The target is an ABC transporter substrate-binding protein from Hyphomicrobiales.

Target sequence: MLTNYENPFGIQQMKEVESIAAKLGINLATVKASTADEIGPAIRTFVGERVSIVLVLRDALFLAIRQKIAAFALASRIPTIYGYREHVESGGLISYGIDLRESYIRAASYVDRILKGEKPADLPIEFPTKLELVINLTTSKALGLEVPLFLQQRAAEIIE

Starting minibinder sequence: MTRKEKIYKKLTKKAMEVNSDEAFIVYPAIKDALGLDLSEEQLDRLDEGVDVIFEKIEEMLNQ

Co-folded model of the target and the binder:
Amino acid sequence: MLTNYENPFGIQQMKEVESIAAKLGINLATVKASTADEIGPAIRTFVGERVSIVLVLRDALFLAIRQKIAAFALASRIPTIYGYREHVESGGLISYGIDLRESYIRAASYVDRILKGEKPADLPIEFPTKLELVINLTTSKALGLEVPLFLQQRAAEIIE
Amino acid sequence: MTRKEKIYKKLTKKAMEVNSDEAFIVYPAIKDALGLDLSEEQLDRLDEGVDVIFEKIEEMLNQ
């Protein structure tokens, strides 16, 4: 997995992934990157370790440089999985996660209404709970991978 | 410790305990609001808001 040690949520995500991998008997390689310049070396480390797939943890830096991550992964012929669909829109292979934009808009709205005088207990707080699978078939073809039909049928969106 | 600092510490603790995409998104929204020049009434509502919002996120996650 690719993680950012300077993100406190990244550390917590890393601990959860380590716990799950141990339960499933999956060998987990962890590589850290805290700057854009560290992405290339991190991808090369995964290539050297012959990992089958890279999980890119949720992080604001990784989202900001999502095109760079996707380009390095593709050039290195490594499949990648993400938590935000924006990565897949930028050339990533697969994402599984909530609608980030809708969730952010809702969070910002609730905070604004609280500051303007609404009582938090009276707010009809809801967030999207649906996890959306997004698959980039152009990236799949470029990697020489065939995404199983059952996954394609479950995808909320296919990018071709 | 200031009122804002107490709210920020609670926010951080709850966000880490819930540890979900919703928590990751709500955390910076409230943190940015704490950077504003807030009245005591706004601080009171925001303090309660941290509790209510994270409780609702946990309910949605069946936690």

Plausible as they may be, the structures and binding effects that follow are computed predictions, not measurements.

With methionine in place of Leu36 and glutamate in place of Gln42, how does the binder fare against the starting design, our first reference? It is predicted to fare worse. Gln42 hydrogen-bonds to the backbone of target Leu115, a residue that Leu36 only grazes. Glutamate's side chain cannot donate that bond, which may matter, but the variant has no reliable placement to inspect.

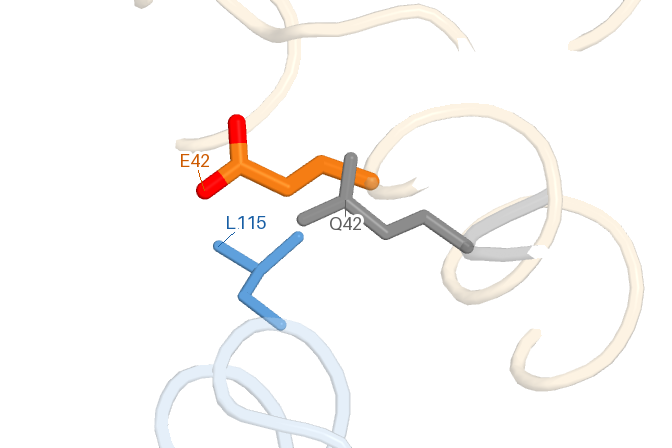
Glutamate in place of Gln42 beside target Leu115, with the old side chain gray, the new one orange and the target blue. These views use one predicted model apiece and draw its polar contacts as dashes; the text goes by what most predictions agree on, which may be fewer bonds.

Up, down or flat: where does binding go with glycine in place of Glu48 and histidine in place of Met60? Predicted binding is about flat, so the reference stays. Glycine gives up target Pro120, while histidine keeps target Phe127 but loses Glu126. Either those lost contacts matter little, or shifts along the binder's second helix compensate.

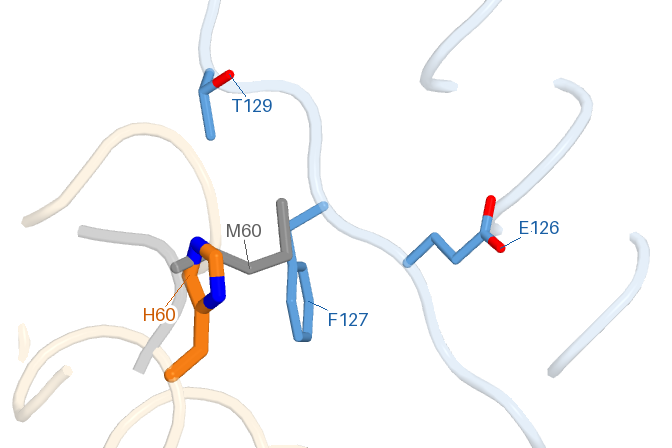
Histidine in place of Met60, with target Glu126, Phe127 and Thr129.

What do serine in place of Ala29, threonine in place of Arg45 and glutamine in place of Ile57 do to the interaction? They loosen it greatly in the prediction, leaving no dependable pose. Threonine is probably too short for Arg45's hydrogen bonds to the target backbone at Ile114 and Leu115. The other mutations bring polar groups toward the target's nonpolar Ala107, Val111 and Phe127.

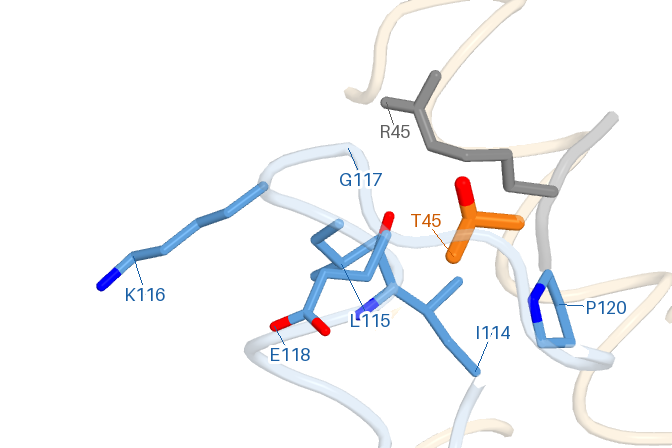
Threonine in place of Arg45, overlaid on the reference pose near target Ile114, Leu115 and Gly117.

Is the binder stronger or weaker with tyrosine in place of Met16 and valine in place of both Ile25 and Met60? Neither: it is predicted to bind about equally, and the reference stays. Val25 still meets target Leu100, Ser103 and Tyr104. Tyr16 settles against target Pro8 and Phe9, perhaps offsetting Val60's retreat from target Glu126 and Phe127.

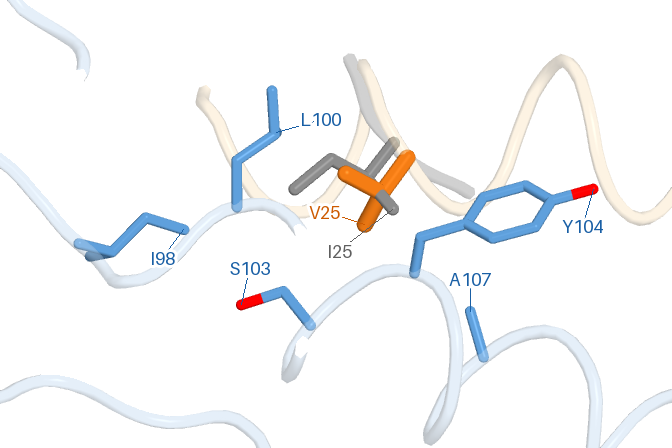
Valine in place of Ile25, with target Leu100, Ser103 and Tyr104.

How does affinity compare with leucine in place of Asn19, isoleucine in place of Glu22 and leucine in place of Gly49? Computed affinity falls far short of the reference, and the pose is uncertain. Leucine cannot make Asn19's hydrogen bond to target Glu16, Glu22's contact with target Phe127 may be disturbed, and a bulky replacement for Gly49 could crowd target Ile114 and Pro120.

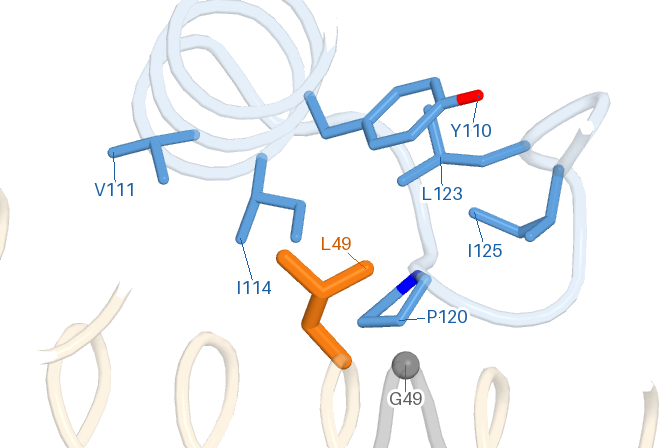
Leucine in place of Gly49, with target Ile114 and Pro120.

How does a variant fare with methionine in place of Phe24, phenylalanine in place of Leu46 and tyrosine in place of Lys56? Worse, by prediction. In the reference, Phe24 lies against target Phe9 and Tyr84, Leu46 skims target Ile114 and Leu115, and Lys56 rests on target Ile125. The new rings may fit poorly, though without a trustworthy pose that is conjecture.

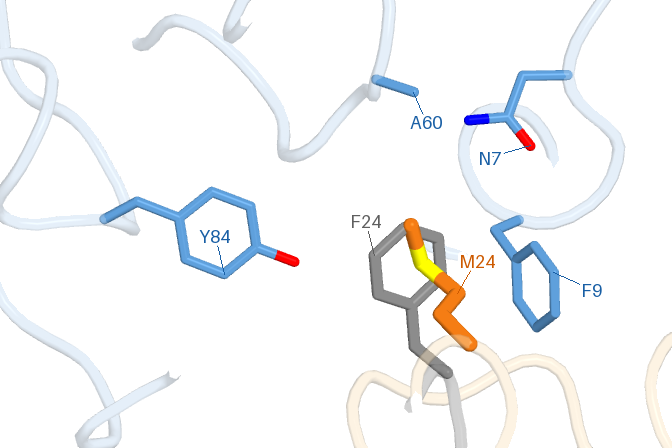
Methionine in place of Phe24, with target Phe9 and Tyr84.

Does binding rise, fall or hold with tyrosine in place of Ile25 and glutamine in place of Ala33? It is predicted to fall, with no clear docking arrangement. Ile25's niche among target Leu100, Ser103 and Tyr104 may be too small for tyrosine, and polar glutamine may suit target Val111 and Leu115 less than alanine does.

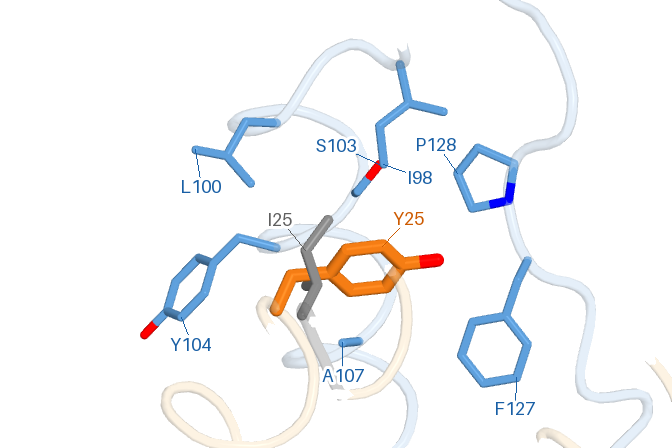
Tyrosine in place of Ile25, with target Leu100, Ser103 and Tyr104.

What happens to the interaction with leucine in place of Met16, glutamate in place of Asp21 and histidine in place of Phe24? The modelled interaction tightens, and this variant becomes the reference. The longer Glu21 keeps the salt bridge to target Arg58, reaches target Phe9 and hydrogen-bonds to target Tyr84. Leu16 meets target Pro8, while His24 keeps target Phe9 but leaves Tyr84. This step cannot divide the credit among them.

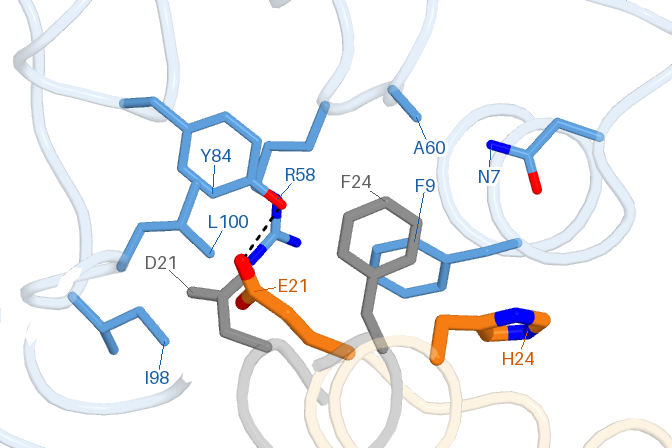
Glutamate in place of Asp21 and histidine in place of Phe24, with target Phe9, Arg58 and Tyr84.

Does asparagine in place of both Val52 and Ile57 make a stronger binder or a weaker one? A much weaker one is predicted, with no settled pose. The original side chains cover target Pro120 and Phe127, respectively, and these nonpolar rings probably offer an amide little in return for shedding water.

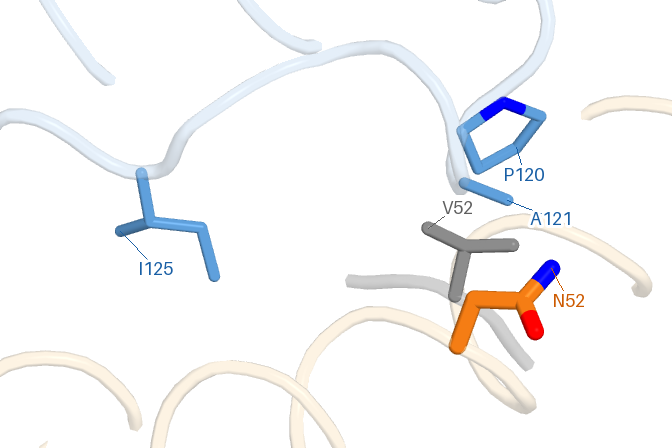
Asparagine in place of Val52, with target Pro120, Ala121 and Ile125.

Where does affinity stand with aspartate in place of Glu21 and leucine in place of Ile25? It is computed to lie far below the reference. Asp21 retains the salt bridge but loses target Phe9 and Tyr84, and Leu25 loses target Tyr104. Leucine and isoleucine are the same size, so any cost at that position presumably comes from shape.

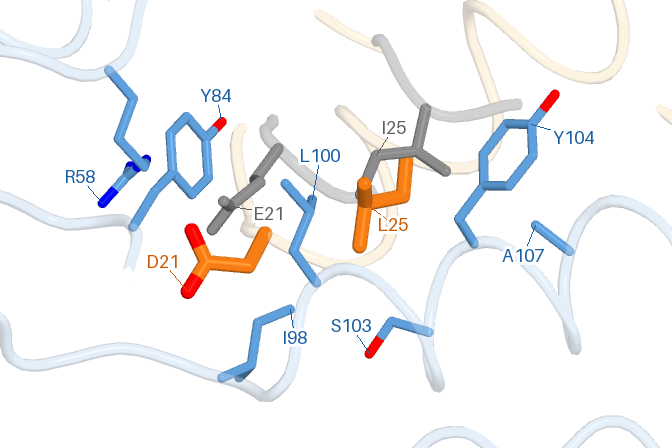
Aspartate in place of Glu21 and leucine in place of Ile25, with target Arg58, Tyr84 and Tyr104.

How does the binder fare with leucine in place of Ser20 and isoleucine in place of Leu38? Far worse in the prediction, which cannot place it reliably. Both positions lie in binder loops, with Ser20 brushing target Phe9 and Leu38 leaning on target Leu115. New bulk or branching might distort those loops, but the contacts alone do not explain so large a loss.

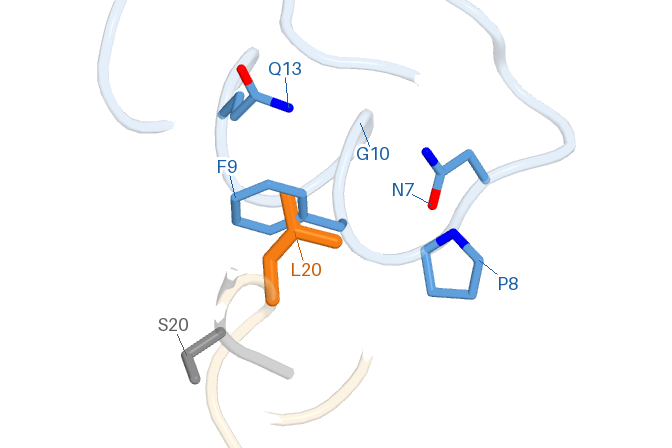
Leucine in place of Ser20, overlaid on the reference pose near target Pro8 and Phe9.

Is binding up, down or flat with glutamate in place of Leu36 and glutamine in place of Ile57? Predicted binding is sharply down, and the pose is unresolved. Leu36 has only a glancing contact with target Leu115, whereas Ile57 sits against target Phe127. A polar replacement for Ile57 again accompanies a large loss, though never as a lone mutation.

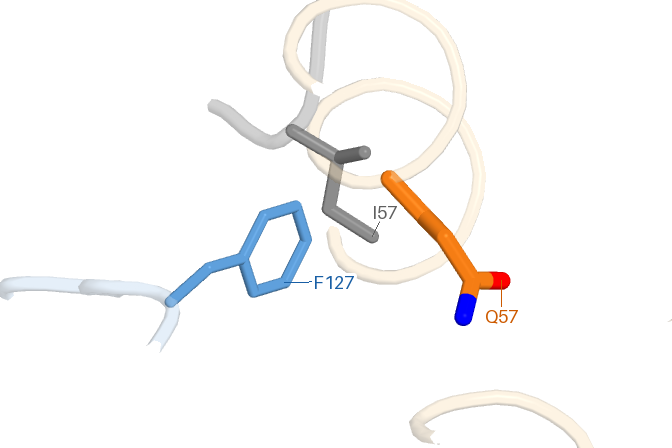
Glutamine in place of Ile57, with target Phe127.

What do aspartate in place of Glu21 and alanine in place of Gly49 do to the interaction? They are expected to loosen it. Yet Asp21 keeps its bonds to target Arg58 and Tyr84, and Ala49 nestles against target Ile114 and Pro120. The cost may lie at target Pro8 and Phe9, where binder positions 16, 19, 21 and 24 lose contact.

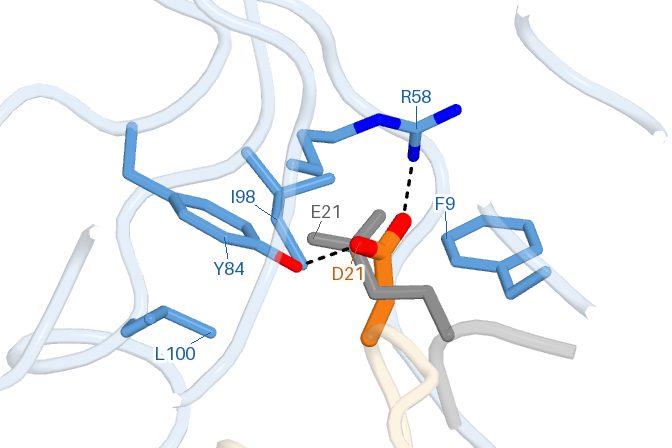
Aspartate in place of Glu21, with target Phe9, Arg58 and Tyr84.

Stronger or weaker: which describes a binder with methionine in place of Pro28 and tryptophan in place of Met60? Stronger, by prediction, and it becomes the reference. Where Met60 meets only target Phe127, the broad tryptophan ring also spans Glu126 and Thr129. Met28 lightly reaches target Ala60, Tyr84, Leu100 and Tyr104, where proline makes no lasting contact. Either could help by burying more surface, even as Glu21 slips away from target Phe9 and Tyr84.

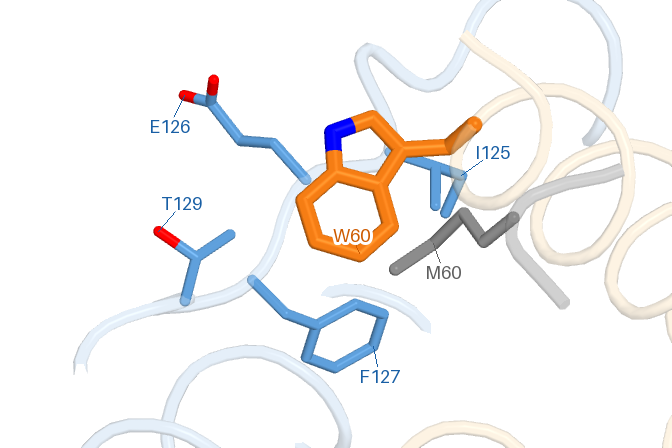
Tryptophan in place of Met60, with target Glu126, Phe127 and Thr129.

How does affinity compare with aspartate in place of Glu21 and glutamine in place of Leu36? The variant is predicted to outperform the reference, and replaces it. Here either acid touches target Ile98 and pairs with target Arg58, so glutamate's extra length may no longer be useful. Neither residue at binder position 36 steadily touches the target, and the contacts leave the gain unexplained.

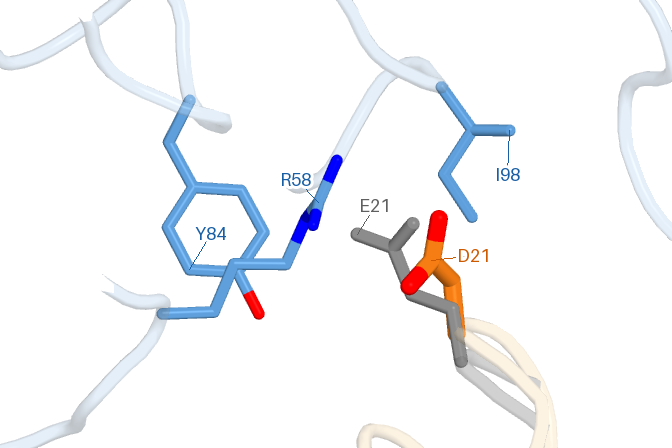
Aspartate in place of Glu21, with target Arg58, Tyr84 and Ile98.

Which way, if any, does binding move with isoleucine in place of Leu16 and aspartate in place of Glu22? Far down, in the prediction. Ile16 keeps target Pro8 but loses Phe9, and Asp22 keeps target Phe127 but loses Ile98. Both mutations preserve chemical character, which suggests that shape and reach matter here.

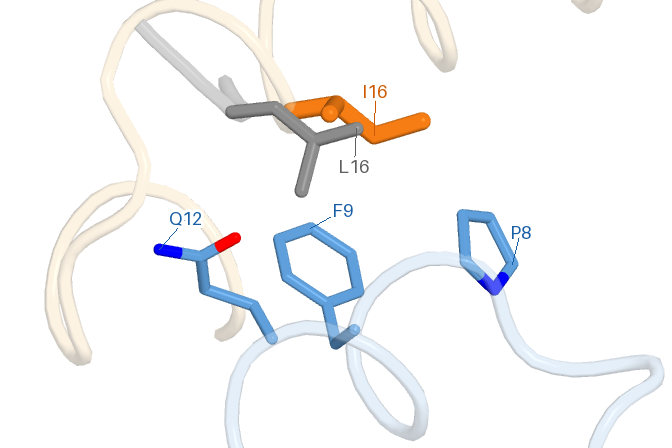
Isoleucine in place of Leu16, with target Pro8, Phe9 and Gln12.

What becomes of the interaction with alanine in place of Leu16, histidine in place of Glu22 and glutamine in place of His24? The modelled interaction loosens. Ala16 hardly reaches target Pro8 and Phe9, and Gln24 loses target Arg58. His22 adds a hydrogen bond to the backbone of target Pro128, apparently too little to compensate.

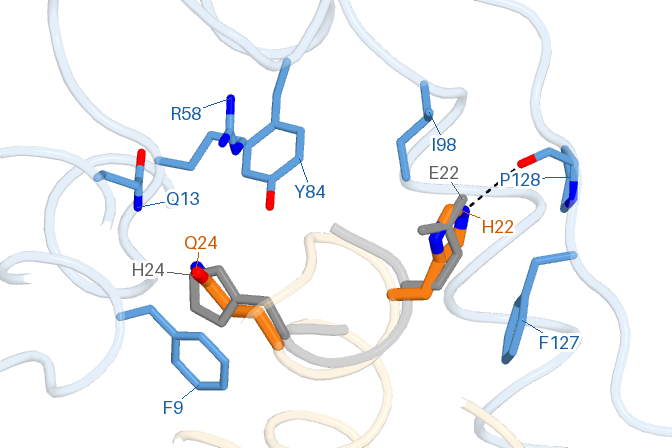
Glutamine in place of His24 and histidine in place of Glu22, with target Phe9, Arg58, Phe127 and Pro128.

Is the binder stronger or weaker with glutamine in place of Leu46, valine in place of Ile53 and glutamate in place of Lys56? It is predicted to be much weaker, with no convincing pose. The first two mutations probably reduce nonpolar cover of target Leu115 and Ile125. Glutamate also cannot donate Lys56's hydrogen bonds to the target backbone at Ala121 and Leu123.

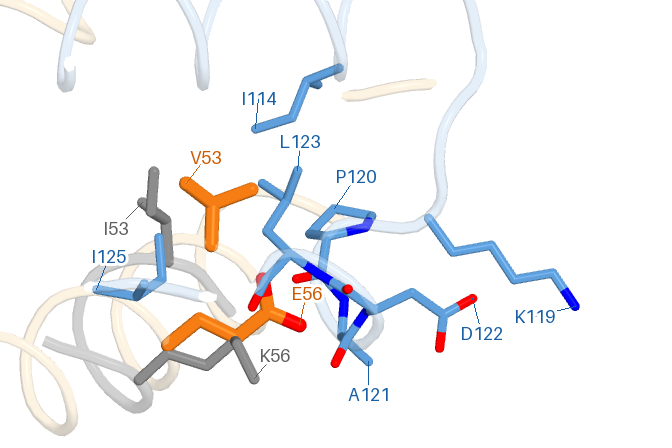
Glutamate in place of Lys56 and valine in place of Ile53, overlaid on the reference pose near target Ala121, Leu123 and Ile125.

How does affinity compare with isoleucine in place of Arg45, aspartate in place of Ile53 and arginine in place of Lys56? Predicted affinity falls far short of the reference, and placement is again doubtful. Isoleucine cannot reproduce Arg45's hydrogen bond to target Leu115, and aspartate would press a charge against target Ile125. Arginine preserves Lys56's charge, though perhaps not its fit.

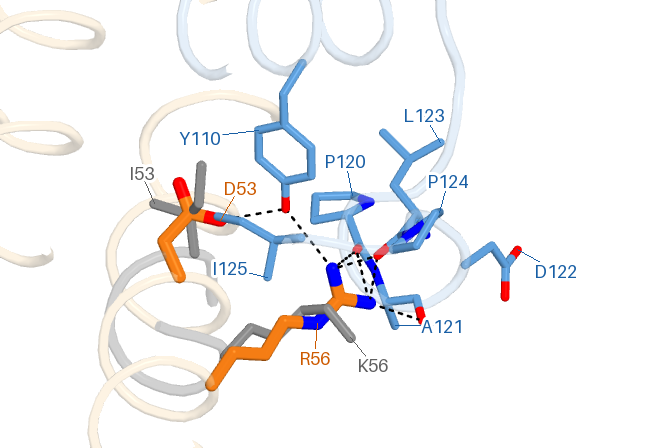
Arginine in place of Lys56 and aspartate in place of Ile53, with target Ala121, Leu123 and Ile125.

The best design overall carries Leu16, His24, Met28, Gln36 and Trp60, with Asp21 restored, and is predicted to bind far better than the start.

Its sequence: MTRKEKIYKKLTKKALEVNSDEAHIVYMAIKDALGQDLSEEQLDRLDEGVDVIFEKIEEWLNQ

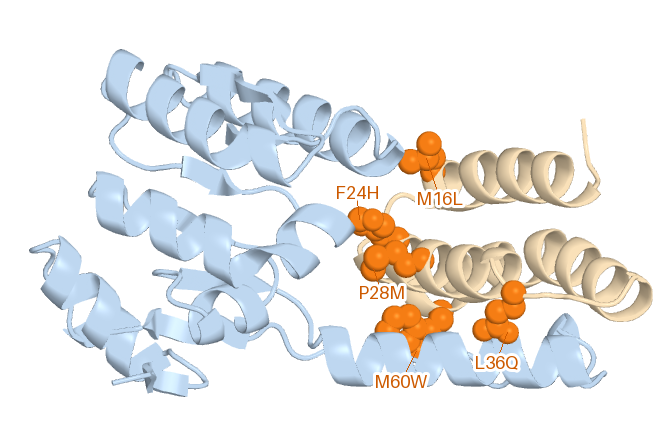
The final complex, with the target pale blue, the binder pale orange and side chains that differ from the start as orange spheres.

So what does this target want from a binder? The predictions favor an acid at binder position 21 to pair with target Arg58, and leucine at 16 and a ring at 24 around target Pro8 and Phe9. They favor a beta-branched residue at 25 against target Leu100, Ser103 and Tyr104, and glutamate's reach at 22 toward target Ile98 and Phe127. Along the binder's third helix, they favor nonpolar side chains at 46, 52, 53 and 57, with Arg45 and Lys56 donating hydrogen bonds to the target backbone. Tryptophan at 60, over target Phe127, is favored together with methionine at 28.

The predictions discourage polar residues on that helix's nonpolar face, bulky ones at binder positions 20, 25 and 49, and loss of reach at 16 and 22. Because every step combines mutations, each of these preferences remains an inference.